# Design review: a nanobody against a hemerythrin-like protein

The target was a hemerythrin-like domain-containing protein.

Target sequence: MHERKLTLCSTLEDIADSLPERVERLTCLTVASALLPLLHHAHHLEETIIFPAYDALPDATKAAGTTQRLRIEHVEDECFADELTEILFKIGREGEVANAEMFGFMLRGFFEGTRRHIAFESEHIAPIVRAAFAKAPHEI

Starting nanobody, numbered sequentially: QVQLQESGGGLVQAGGSLRLSCAASGSISSRNFAGWYRQAPGKQREFVAISARTRTRYAGSVKGRFTISRDNAKNTVYLQMNSLEPEDTAVYYCNVRKDKVDYWGQGTQVTVSA

Every structure and binding effect described here was computed, not measured.

## CDR2 and the acidic helix

The first mutant combined T54S and R57F. Binder Thr54 had hydrogen-bonded to target Glu83, while Arg57 lay against target Cys79 and formed a salt bridge with Glu78. The mutant was predicted to be a far worse binder than the start. It had no reliable pose, so the lost charge pair was only a possible cause.

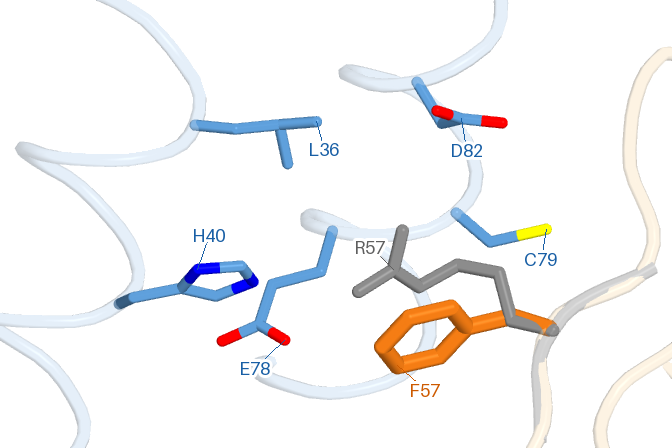
R57F overlaid on the earlier pose near target Glu78 and Cys79, with the old side chain gray, the new one orange and target residues blue. The close-ups each come from a single predicted structure, whose polar contacts are dashed; some don't hold up in repeat predictions, and the text doesn't count them.

T54K and R57Y replaced the same partners of target Glu83 and Glu78. With these edits introduced, predicted affinity fell. The binding geometry was uncertain, but tyrosine, like phenylalanine, could offer Glu78 no positive charge.

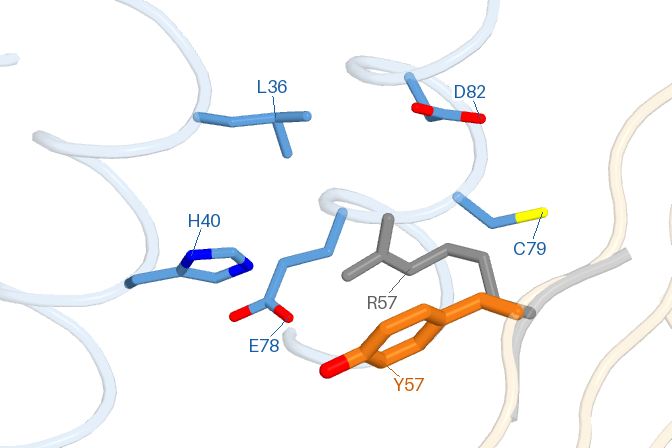
R57Y overlaid on the earlier pose near target Glu78 and Cys79.

## The loops around Ile72, Glu76 and Cys79 of the target

N95L and D102E altered CDR3, where Asn95 had no stable contact and Asp102 paired with target Arg69 while sitting near the like-charged Glu76. Modelled binding held about steady, and the start remained the running best. Leu95 reached target Ile72, but Glu102 only grazed Arg69 and Ile72, and binder Ile50 lost contact with Glu76 and Cys79. Gains and losses may have cancelled.

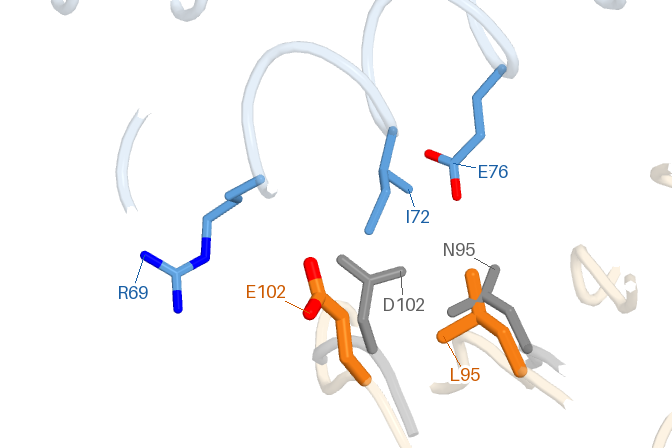
N95L and D102E beside target Arg69, Ile72 and Glu76.

F33K replaced a CDR1 ring resting on target Glu76 and Cys79, and K100E reversed a CDR3 charge near target Arg116. Under these edits, computed affinity went down sharply. No dependable pose emerged; losing the ring may have outweighed any relief of repulsion.

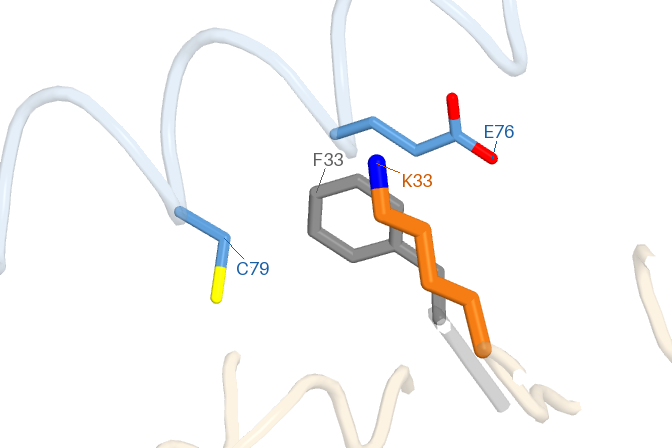
F33K beside target Glu76 and Cys79.

I50L and R55Q changed CDR2, where Ile50 touched target Val75, Glu76 and Cys79, and Arg55 formed salt bridges with Asp82 and Glu86. Predicted binding afterwards was much weaker. The binder could not be placed reliably, and either the lost charge or the altered branching could have been responsible.

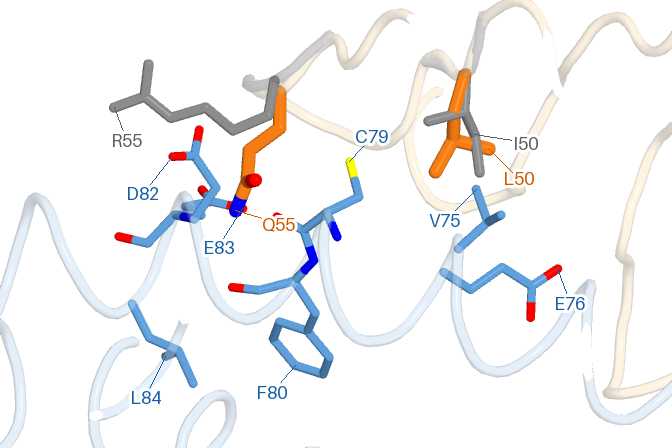
I50L and R55Q overlaid on the earlier pose near target Val75, Cys79 and Asp82.

R57K shortened the side chain lying on target Glu78 and Cys79, while V101S changed a CDR3 residue with no lasting contact. The pair was predicted to be roughly neutral and was not kept. Lys57 retained the Glu78 salt bridge without arginine's packing, suggesting that charge mattered most there. Ser101 found no steady partner.

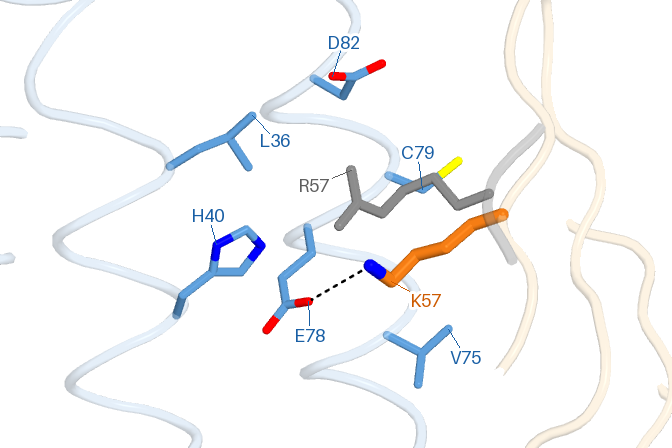
R57K beside target Glu78 and Cys79.

F33Q removed the ring from target Glu76 and Cys79, and D102E lengthened the acid paired with target Arg69. With both introduced, modelled affinity fell steeply, leaving no trustworthy pose. D102E had been tolerated alongside N95L, so suspicion fell on the loss of Phe33.

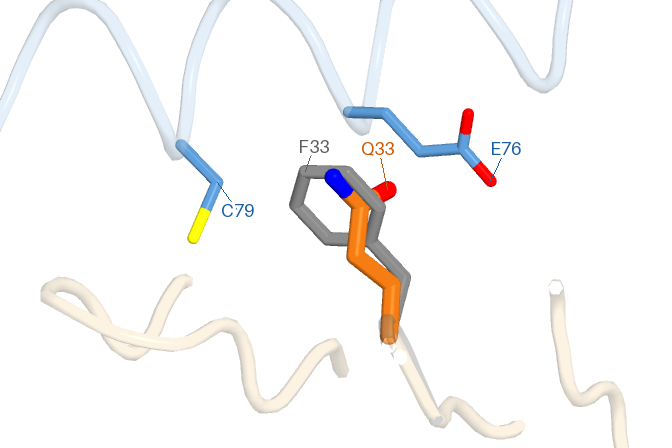
F33Q overlaid on the earlier pose near target Glu76 and Cys79.

F33L changed the same ring, and R55K changed the partner of target Asp82 and Glu86. Computed binding deteriorated greatly versus the running best, and the pose was unresolved. Since hydrophobicity and charge were conserved, shape or reach probably mattered at one or both sites.

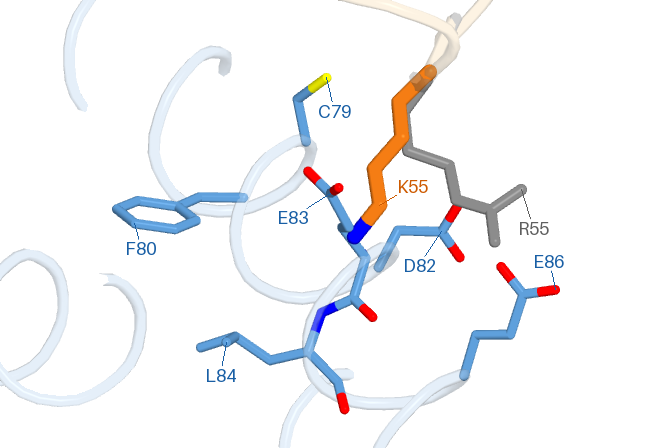
R55K overlaid on the earlier pose near target Asp82, Glu83 and Glu86.

I50R put a charge where isoleucine had met target Val75, Glu76 and Cys79, and N95S shortened a residue without a steady contact. Under these edits, expected affinity dropped a long way. No contacts could be assigned, though arginine may have been too long and polar for that patch.

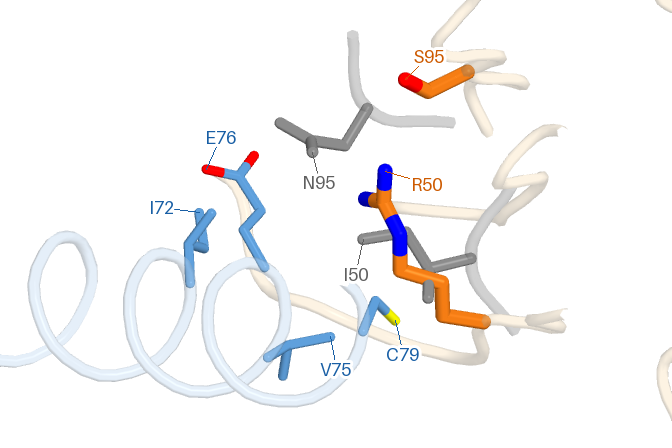
I50R and N95S beside target Ile72, Val75, Glu76 and Cys79.

I50F enlarged the side chain on that patch, while K100E reversed the charge near target Arg116. Predicted binding was much weaker, with no settled pose. Crowding by the ring was plausible, but K100E had now appeared in two large losses and could not be cleared.

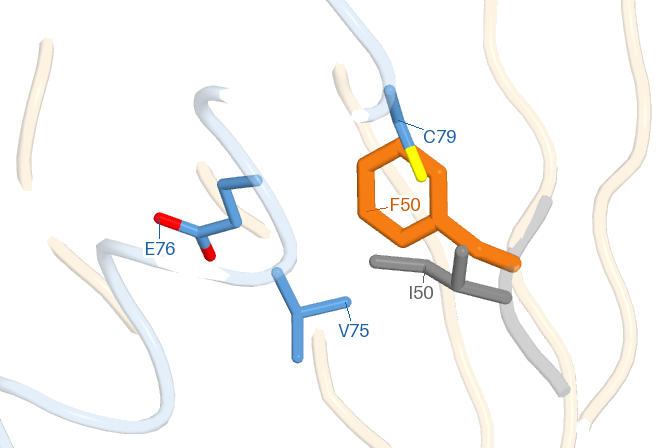
I50F beside target Val75, Glu76 and Cys79.

## The charged contacts of CDR2 and CDR3

R55L and R97N neutralized two binder arginines, the first paired with target Asp82 and Glu86, the second with Glu76 and close to Arg69. The prediction was for a far worse binder. Its placement was uncertain, but removing salt bridges along such an acidic helix was a likely cause.

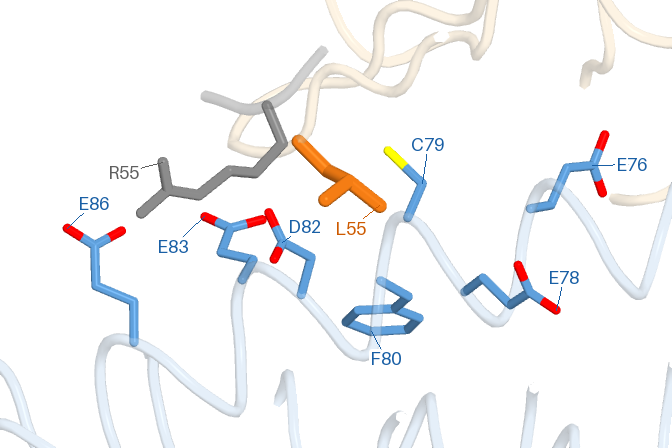
R55L overlaid on the earlier pose near target Asp82, Glu83 and Glu86.

F33Q and D102Q put amides in place of the ring on target Glu76 and Cys79 and the acid beside target Arg69. With these in place, computed affinity fell heavily, and no credible pose was found. The resemblance to the earlier F33Q mutant again pointed toward the missing ring.

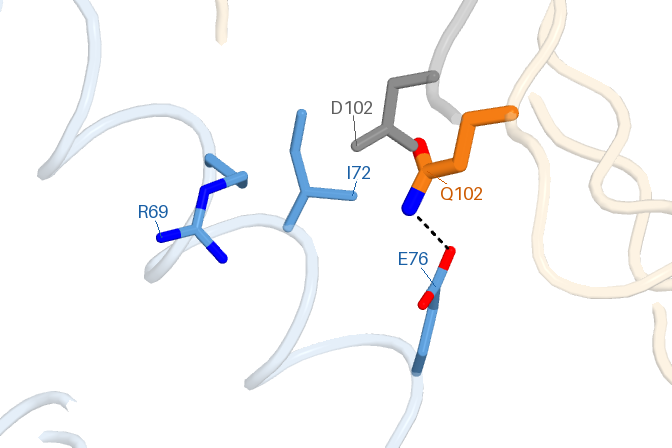
D102Q beside target Arg69, Ile72 and Glu76.

R57K and D102N changed the partner of target Glu78 and the acid lying between target Arg69 and Glu76. Predicted binding improved, and this mutant became the running best. Lys57 kept the Glu78 salt bridge, while Asn102 gave up Arg69 and only brushed Ile72 and Glu76. R57K had been neutral alongside V101S, so relief of repulsion from Glu76 was a reasonable explanation, although D102N was never tested alone.

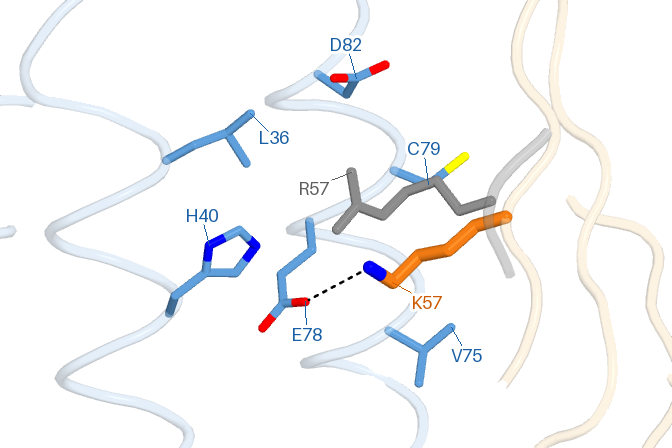
R57K beside target Glu78 and Cys79.

## The target helix from Glu76 to Glu86

On that background, F33N replaced the ring on target Glu76 and Cys79, and R53Y replaced a CDR2 arginine paired with target Glu83. Under these edits, modelled affinity went down. Asn33 hydrogen-bonded to Glu76 and Tyr53 lay against Cys79 and Phe80, while binder Arg97 lost its packing against Glu76. The new contacts apparently did not repay those given up.

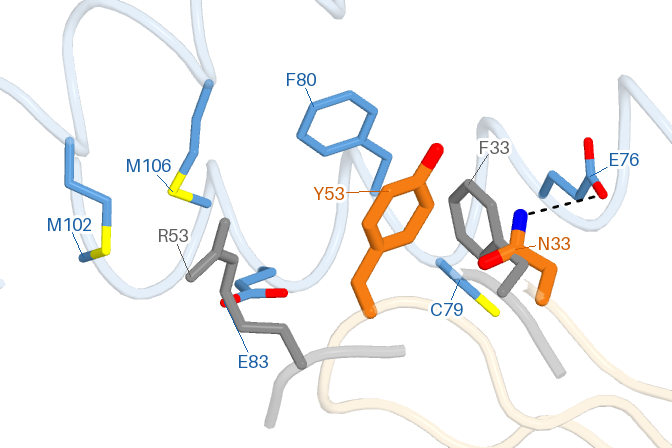
F33N and R53Y beside target Glu76, Cys79, Phe80 and Glu83.

R55S truncated the arginine spanning target Asp82, Glu83 and Glu86, while K57R restored the original partner of Glu78. Binding afterwards was predicted to be much weaker, and the pose was unreliable. Arg57 had been compatible with the starting interface, making R55S the likelier cause.

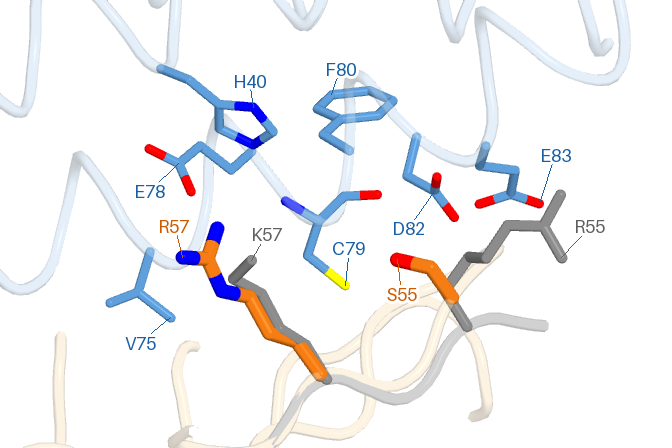
R55S and K57R overlaid on the earlier pose near target Glu78, Asp82 and Glu83.

T54H replaced the hydrogen-bond partner of target Glu83, and R55E reversed the charge facing Asp82 and Glu86. This mutant was modelled as a far worse binder. It gave no clear geometry, but an acid among those target acids would probably have been repelled.

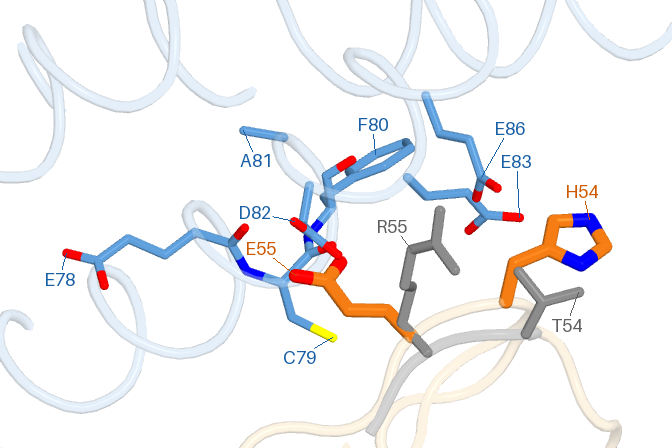
T54H and R55E overlaid on the earlier pose near target Asp82, Glu83 and Glu86.

I50F enlarged the residue touching target Val75 and Glu76, and R55L replaced the partner of Asp82 and Glu86. With the pair introduced, predicted affinity fell sharply. No pose was dependable, and because each edit had already featured in a large loss, both crowding and lost charge remained possible.

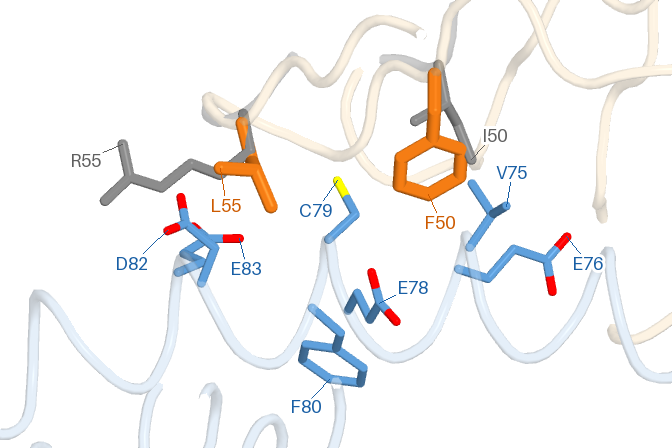
I50F and R55L overlaid on the earlier pose near target Val75, Glu76 and Asp82.

A52F enlarged a CDR2 alanine that had scarcely reached target Cys79, and R97K changed the CDR3 partner of Glu76. Computed binding improved greatly over the running best, and both edits were kept. Phe52 settled against target Phe80, while Lys97 preserved the packing and salt bridge with Glu76. Binder Phe33 shifted from Cys79 to Phe80, and Thr54 gained a backbone hydrogen bond to Glu83. An aromatic cluster around Phe80 was a plausible reason, though the two edits were not separated.

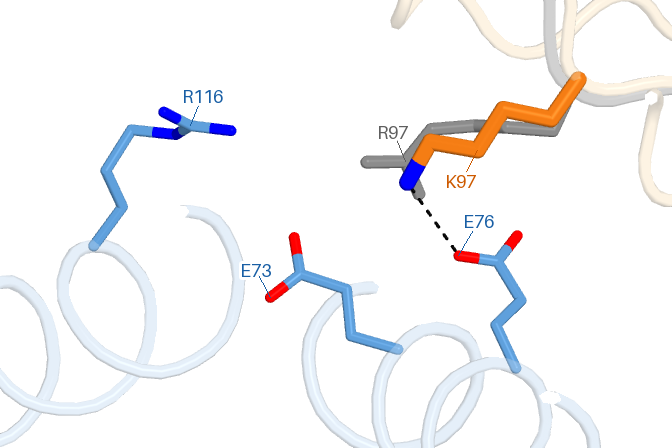
R97K beside target Glu73, Glu76 and Arg116.

## The whole interface

The best design carried A52F, R57K, R97K and D102N. It had a confidently modelled interface and was predicted to bind far better than the start.

Final sequence: QVQLQESGGGLVQAGGSLRLSCAASGSISSRNFAGWYRQAPGKQREFVAISFRTRTKYAGSVKGRFTISRDNAKNTVYLQMNSLEPEDTAVYYCNVKKDKVNYWGQGTQVTVSA

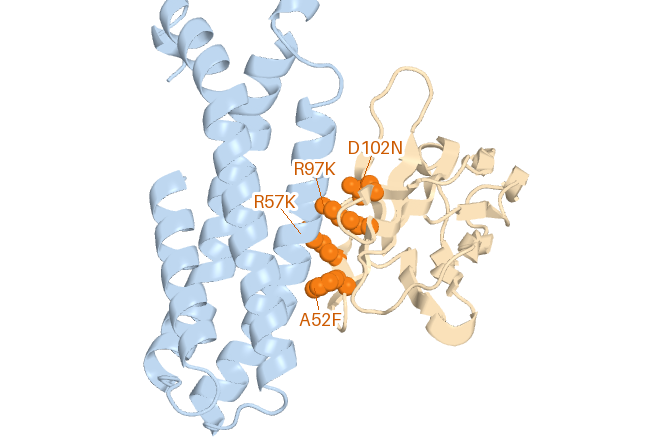
The final complex, with the target pale blue, the binder pale orange and the side chains changed by A52F, R57K, R97K and D102N as orange spheres.

The predictions favored positive charges spaced along the target's acidic helix: binder Lys97 at Glu76, Lys57 at Glu78, and Arg55 at Asp82 and Glu86. Either lysine or arginine made the salt bridge at 57 and 97, whereas every mutant lacking Arg55 fared far worse, even with lysine there.

They also favored covering the helix's nonpolar side chains. Binder Phe33 and Phe52 met target Phe80, Ile50 fitted against Val75 and Cys79, and the unedited framework placed Phe47 on Val75 and Tyr37 and Trp104 on Ile72. Binder Thr54 supplied hydrogen bonding to target Glu83, Arg53 lay against Glu83 and Met106, and a neutral asparagine appeared to suit binder position 102.

The predictions argued against replacing binder Phe33, Ile50 or Arg55, and against aromatic residues at 57. Mutants with Thr54 replaced or an acid at 100 also lost ground, but always beside another suspect edit. Because all edits came in pairs, each of these single-position preferences remained an inference.